A proline on a helix of the target, an M67 family metallopeptidase from Acidobacteriota, presents its nonpolar ring at the site considered here. The starting design is a 63-residue minibinder that meets this site with two helices. All structures and binding outcomes below come from computational prediction, and none has been measured.

Target sequence: MSYTPKMKRAVRSRRKVYGQLLKHARRQPHRECCGILAGQDGLITQAFPAKNIAADPVRNYEIAPTEIVRLMEELRKRRLEFLGIYHSHPNWMDTNEPSPKDIALAHYSEAIYFIVTPRPYATAPIRAFSIRDRRAMELEIKILP

Starting design: MARDRDAARRRRRRSREDRPFIAILKQLIRYLLRLQSQGASSEEIERLRQMLVDVILDYLRRR

Predicted complex (target, then binder):
Amino acid sequence: MSYTPKMKRAVRSRRKVYGQLLKHARRQPHRECCGILAGQDGLITQAFPAKNIAADPVRNYEIAPTEIVRLMEELRKRRLEFLGIYHSHPNWMDTNEPSPKDIALAHYSEAIYFIVTPRPYATAPIRAFSIRDRRAMELEIKILP
Amino acid sequence: MARDRDAARRRRRRSREDRPFIAILKQLIRYLLRLQSQGASSEEIERLRQMLVDVILDYLRRR
Repeated sequence: MSYTPKMKRAVRSRRKVYGQLLKHARRQPHRECCGILAGQDGLITQAFPAKNIAADPVRNYEIAPTEIVRLMEELRKRRLEFLGIYHSHPNWMDTNEPSPKDIALAHYSEAIYFIVTPRPYATAPIRAFSIRDRRAMELEIKILP
Repeated sequence: MARDRDAARRRRRRSREDRPFIAILKQLIRYLLRLQSQGASSEEIERLRQMLVDVILDYLRRR
């Protein structure tokens, strides 16, 4: 038997970035934090925190489209690709799975969505998802030094 | 002579590069309309309109 099924369910991140996401969420555990993720050749090498402009940031996040444009310009200057968006589910939430709202508002279909919990002792404090056509598929996060 | 497989890969790459632009454009337009409905100043609205034009022109120059 020589057939091996294709596995396309991983996203790669530098350990430093993974730690930065946790740190950001844990600095404000009662409200949603957010930002964008960038890198090269599918490897996430940098995180760019963004202001959450949602009217109710305890339960929602929004990155202003004007801020996304500004960040995209910064990425181009650094020769970085836009790879993902992260946000946190605050410590009062039980899960770091995408909510129905997260799925409905995933306007950047090519981005990988990282959901972070600031809760201590979480088994999987950061989970990653591809969200397209109102469906979320979980991706494995491969951490590189 | 380029192979058909290579041409297909280049078309897929170009399509992927265009999708973030379209998404950004849609969200900028929706944001502008939302701010207008909320009574944002004419200065803020004009700044956003200019940013929208700049995004479009920048994209077209790169194609």

The proline is target P65, followed on the helical surface by T66, I68, V69, M72 and R76. Nearby lie strand residues E81 and F82 and loop residues I53, E62, H107, Y108 and E110. The binder's first helix sets I24, Q27, L28 and Y31 against the helical surface and loops, while its second contributes L48, M51, V55 and D58. Every mutation is in the binder, and each design is made from and compared with the running best, initially the starting design.

With I24->F + V55->I, the design ranks far worse. Binder I24 lies against target I68 and M72, and V55 against target V69, but the variant has no reliable placement. Both mutations add bulk and may crowd the interface, though their effects cannot be separated.

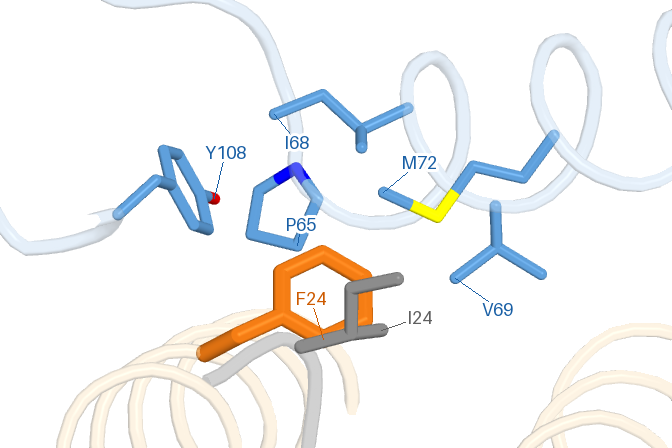
I24->F near target P65, I68, V69, M72 and Y108, with the old side chain gray, the new one orange and target residues blue. Throughout, dashed lines are the polar contacts of just the one model drawn; some don't hold up in repeat predictions, and the text doesn't count them.

M51->V + D58->Q is predicted to bind far more weakly. On the second helix, M51 reaches target T66 and V69, and D58 forms a salt bridge with target R76. Valine is shorter and glutamine uncharged, so either could cost an interaction, but the variant's pose is too uncertain to tell.

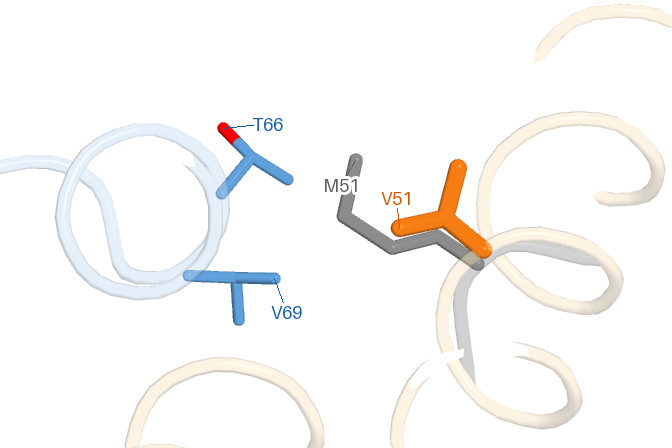
M51->V beside target T66 and V69, with the variant laid onto the earlier pose.

R16->M leaves predicted binding about the same. This first-helix arginine only grazes target E110, and methionine finds no lasting partner. Binder R62 also slips away from target R76. Neither contact seems to contribute much in this design.

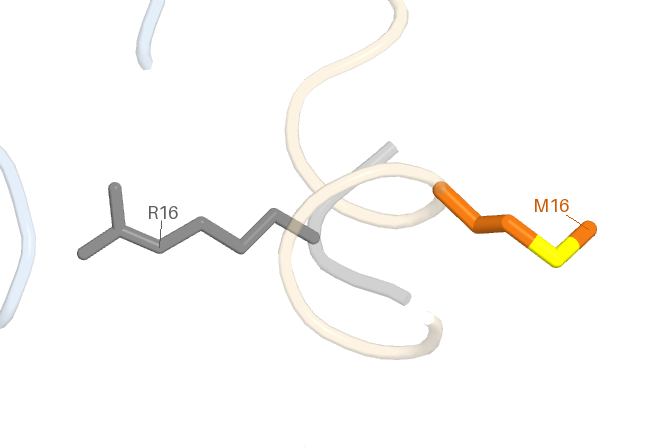
R16->M, with the old binder laid onto the new pose and no target residue close enough to draw.

For L28->V, predicted binding is reduced. Leucine stretches from the first helix across target P65, T66 and V69, whereas valine retains only P65. The shorter side chain probably leaves part of this largely nonpolar patch uncovered.

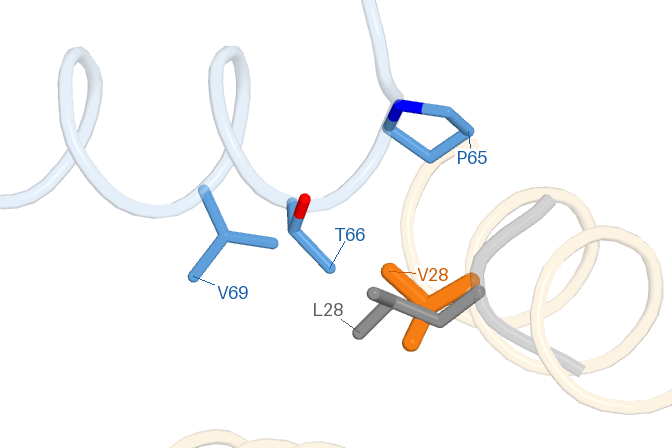
L28->V with target P65, T66 and V69.

The M51->Q design ranks worse. Glutamine keeps methionine's contact with target T66 but loses V69. The two side chains are similar in length, which suggests that a polar amide suits this valine less well than a nonpolar thioether does.

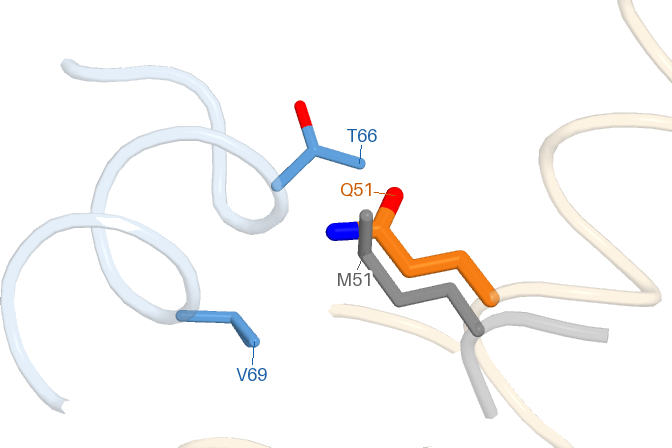
M51->Q beside target T66 and V69.

L28->I is predicted to diminish binding. Leucine's fit against target P65, T66 and V69 gives way to a pose that cannot be trusted. Isoleucine is just as large and hydrophobic, so shape is the likely issue: like valine, it branches next to the backbone, which also tends to suit helices less well.

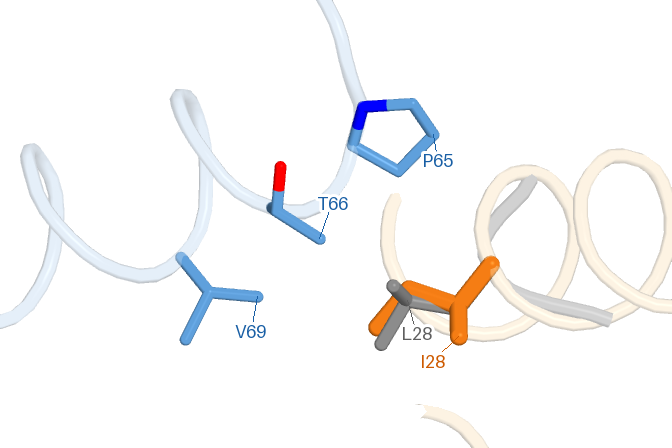
L28->I near target P65, T66 and V69.

After R30->K, predicted binding is essentially unchanged. The first-helix arginine only brushes target H107, and lysine keeps the charge without a stable contact. Binder Y31 also loses touch with target I53, at no evident cost.

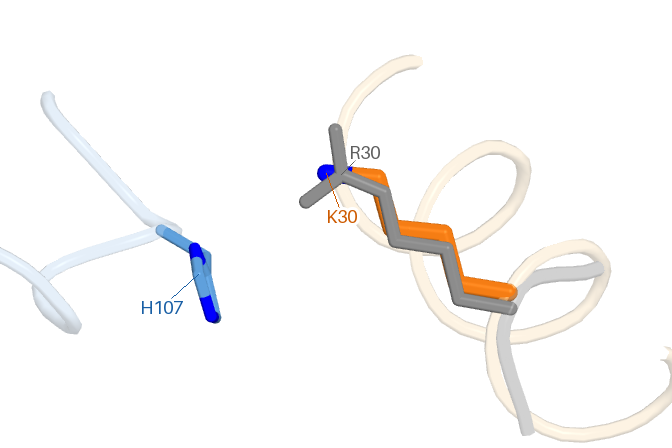
R30->K near target H107.

Q27->H + Y31->V ranks far worse. Binder Q27 lies between target P65 and H107, while the Y31 ring covers target I53, P65 and T66. The variant has no dependable pose. Valine is probably too small to replace the ring, but this design alone cannot assign the loss to either mutation.

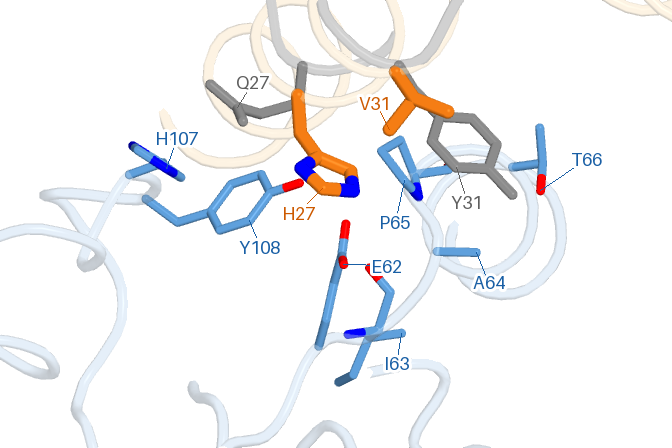
Q27->H + Y31->V laid onto the earlier pose, with target E62, I63, A64, P65, T66, H107 and Y108.

On its own, Q27->H ranks about level with the running best. Histidine keeps target P65 and H107 and adds packing and a hydrogen bond with Y108, while binder L28, Y31 and L48 all lose target T66. These changes may offset each other. The result points to Y31->V, alone or in combination, as the source of the previous loss.

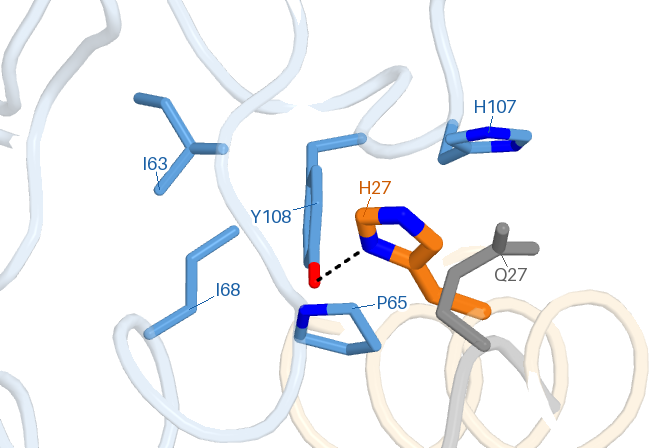
Q27->H among target I63, P65, I68, H107 and Y108.

Y31->F + L52->I is predicted to bind more tightly, and becomes the running best. Phenylalanine covers target I53, P65 and T66 just as tyrosine does, and second-helix position 52 has no persistent target contact with either residue. Elsewhere, binder I24 gains target P65 and binder L48 loses target T66. Removing the hydroxyl may suit the nonpolar surroundings, or I52 may adjust how the binder's helices fit together. Both mutations are carried forward, with the credit unresolved.

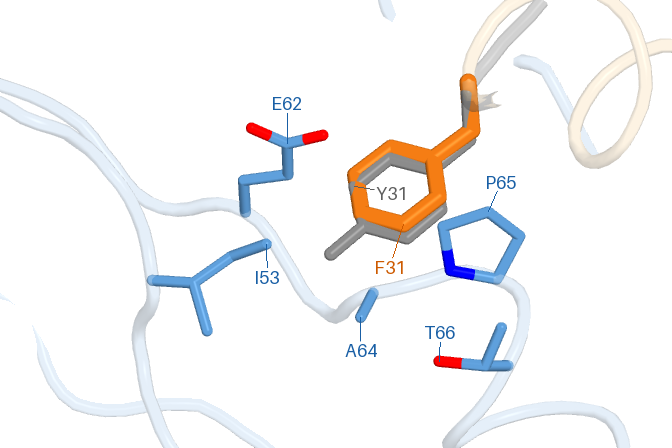
Y31->F with target I53, E62, A64, P65 and T66.

Predicted binding is weaker with R30->D + F31->Y. The restored tyrosine meets the same target I53, P65 and T66, aspartate gives up arginine's faint touch on target H107, and binder Q27 gains a hydrogen bond to H107. The contacts do not explain the drop. It fits a preference for phenylalanine, but the charge reversal at position 30 could also be responsible.

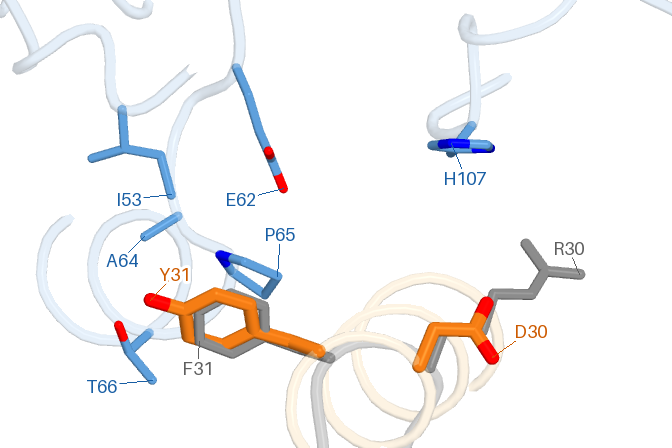
R30->D + F31->Y with target I53, E62, A64, P65, T66 and H107.

I24->L makes little difference to predicted binding. In the running best, I24 touches target P65, I68, V69 and Y108. Leucine keeps all but Y108, which binder Q27 also loses. Position 24 seems more tolerant of altered branching than position 28, perhaps because the aliphatic contacts survive.

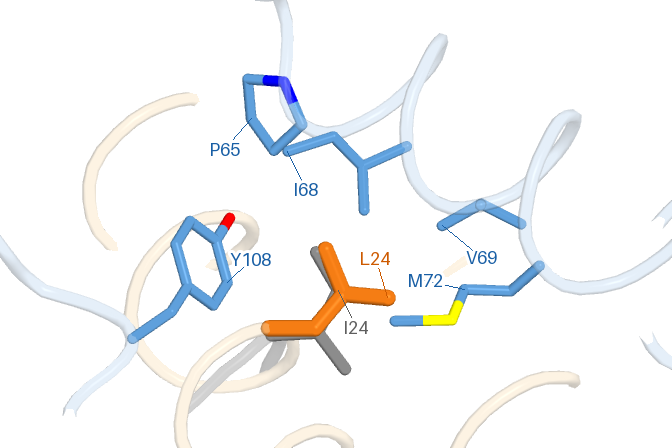
I24->L among target P65, I68, V69, M72 and Y108.

The I24->L + Q38->E design ranks worse. Leucine again holds target P65, I68 and V69 without Y108, and neither residue at first-helix position 38 engages the target consistently. Since I24->L alone is neutral, the added negative charge or the pairing is the likely cause, though no direct contact shows why.

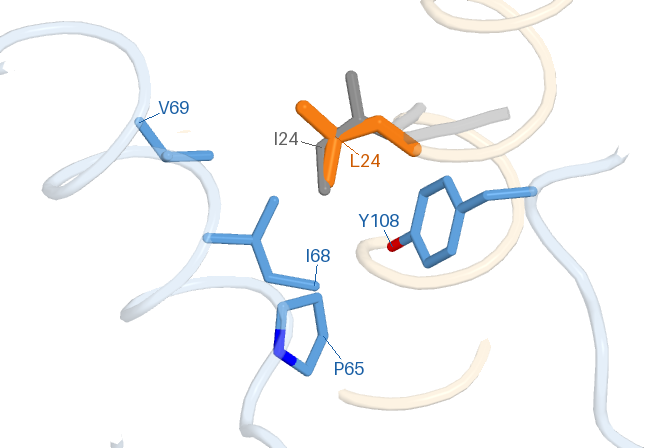
I24->L with target P65, I68, V69 and Y108.

With R5->D, predicted binding stays about where it was. Position 5, early in the first helix, has no sustained target contact with either charge. Binder R62 again leaves target R76 without apparent penalty, plausibly because two arginines make an indifferent pair.

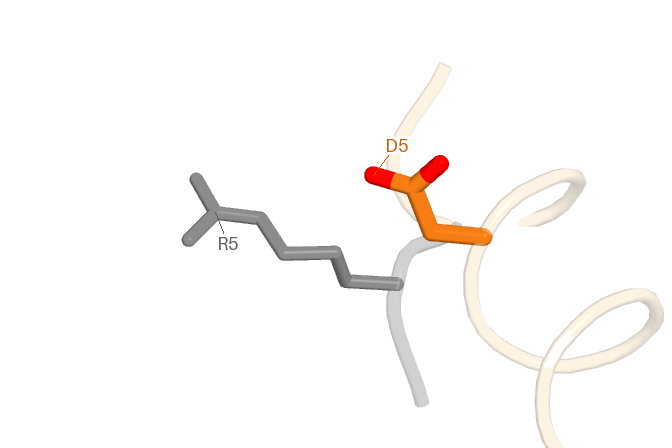
R5->D, with no target residue close enough to draw.

R30->Y + V55->M sharply reduces predicted binding. Tyrosine now rests against target H107, but methionine only skims target V69, which valine contacts well. The binder shifts: A23 gains target S109, I24 trades target P65 and V69 for M72 and F82, and Q27 loses target P65. Either larger side chain could be displacing it, and the new contacts apparently do not compensate.

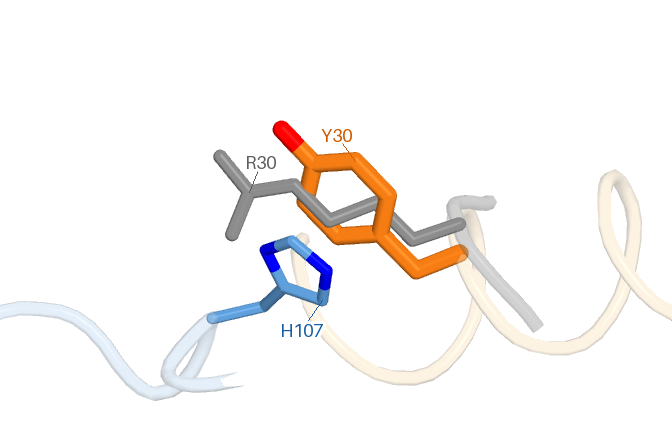
R30->Y beside target H107, with the old binder laid onto the new pose.

P20->I is predicted to boost binding greatly, and is carried forward in the new running best. The binder's proline has no regular target contact, whereas isoleucine lies against target F82 and E110. Binder R16 now also meets E110 and hydrogen bonds to the backbones of both target residues, although binder I24 loses target P65, V69 and Y108. The gain probably combines new nonpolar packing with a steadier first helix, since isoleucine supplies the backbone NH that proline lacks.

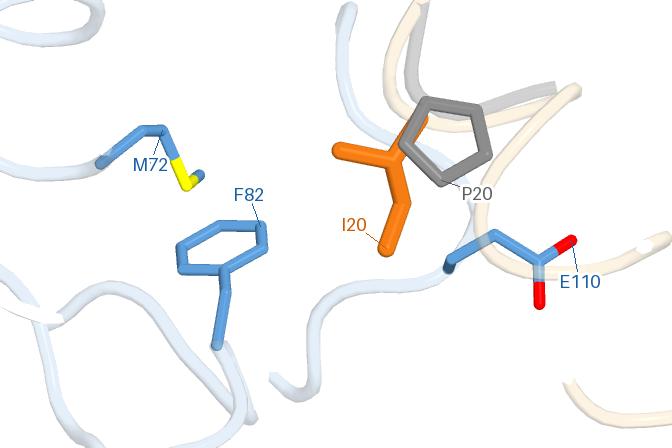
P20->I with target M72, F82 and E110.

With L28->E, predicted binding is much weaker. Glutamate keeps target P65 but loses T66 and V69, while binder Q27 loses target P65 and binder F31 loses target T66. A carboxylate is probably costly to bury here, and the disturbance spreads to its neighbours. Together with the valine and isoleucine results, this suggests that position 28 needs both leucine's shape and its hydrophobicity.

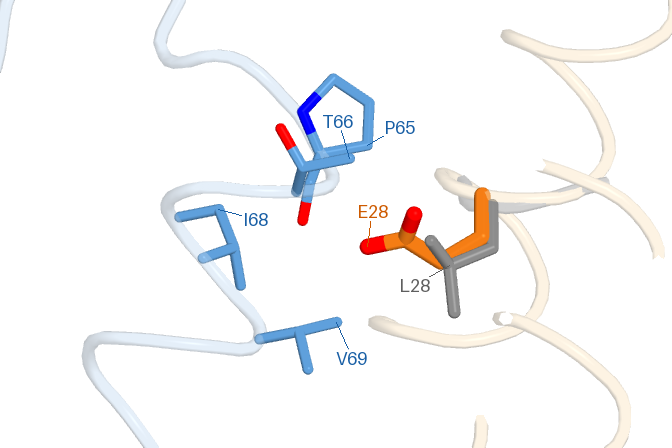
L28->E with target P65, T66, I68 and V69.

Q27->E ranks about the same as the running best. Glutamate preserves glutamine's contacts with target P65, H107 and Y108. The charge is presumably tolerated because this position borders a more polar loop, where it may stay partly exposed to water.

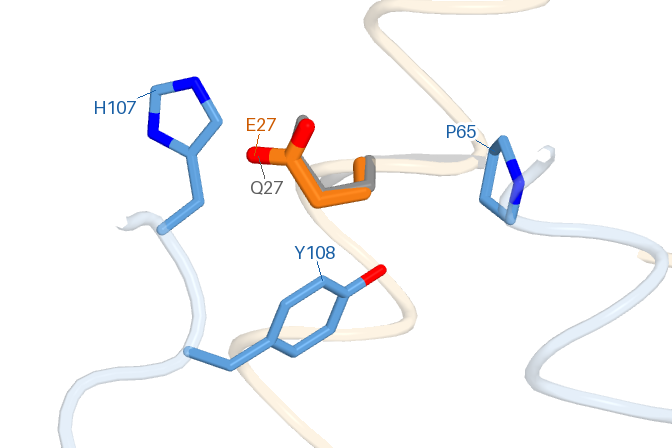
Q27->E beside target P65, H107 and Y108.

Q27->E + L57->R produces no appreciable change in predicted binding. E27 again meets target P65, H107 and Y108, and second-helix position 57 makes no firm target contact as leucine or arginine. Binder D58 loses its salt bridge to target R76, which suggests that this pairing is dispensable here.

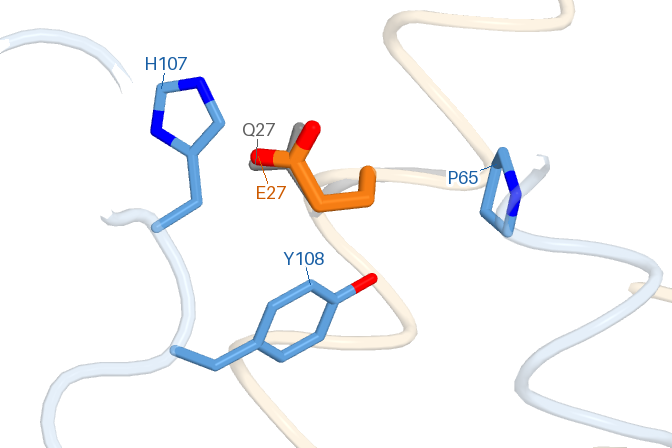
Q27->E with target P65, H107 and Y108.

The overall best design carries P20->I + Y31->F + L52->I. It ranks far better than the starting design, and its interface is predicted with confidence.

Final design: MARDRDAARRRRRRSREDRIFIAILKQLIRFLLRLQSQGASSEEIERLRQMIVDVILDYLRRR

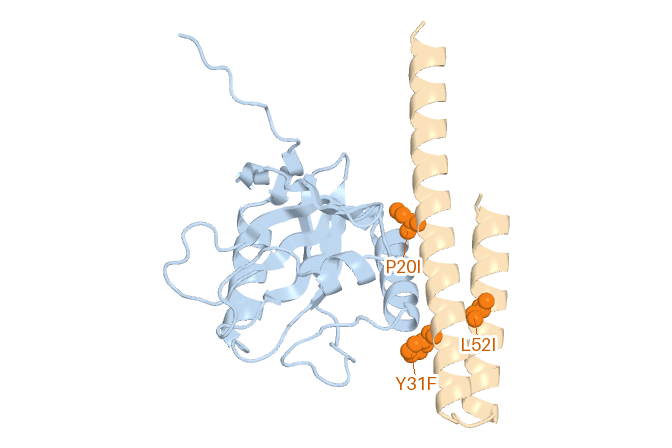
The whole final complex, with the target pale blue, the binder pale orange and side chains that differ from the start as orange spheres.

The predictions favor a nonpolar stripe along the binder's first helix: isoleucine at 20 against target F82, isoleucine or leucine at 24 against target I68, leucine at 28 across target P65, T66 and V69, and an aromatic ring at 31 over target I53, P65 and T66. Phenylalanine at 31 is supported only together with I52. On the second helix, the favored residues are methionine at 51 by target T66 and valine at 55 against target V69, though position 55 is only ever changed alongside another mutation.

Polar residues suit the edges. Position 27 accepts glutamine, histidine or glutamate near target H107 and Y108. In the final model, binder R16 forms salt bridges with target E81 and E110, binder R19 with target E110, R34 with target E62 and D58 with target R76, although their individual worth in that design is not established.

The predictions argue against proline at 20, valine, isoleucine or glutamate at 28, and glutamine at 51. From paired mutations, they also suggest caution with a small side chain at 31, an acid at 30 or 38, and added bulk at 24, 30 or 55.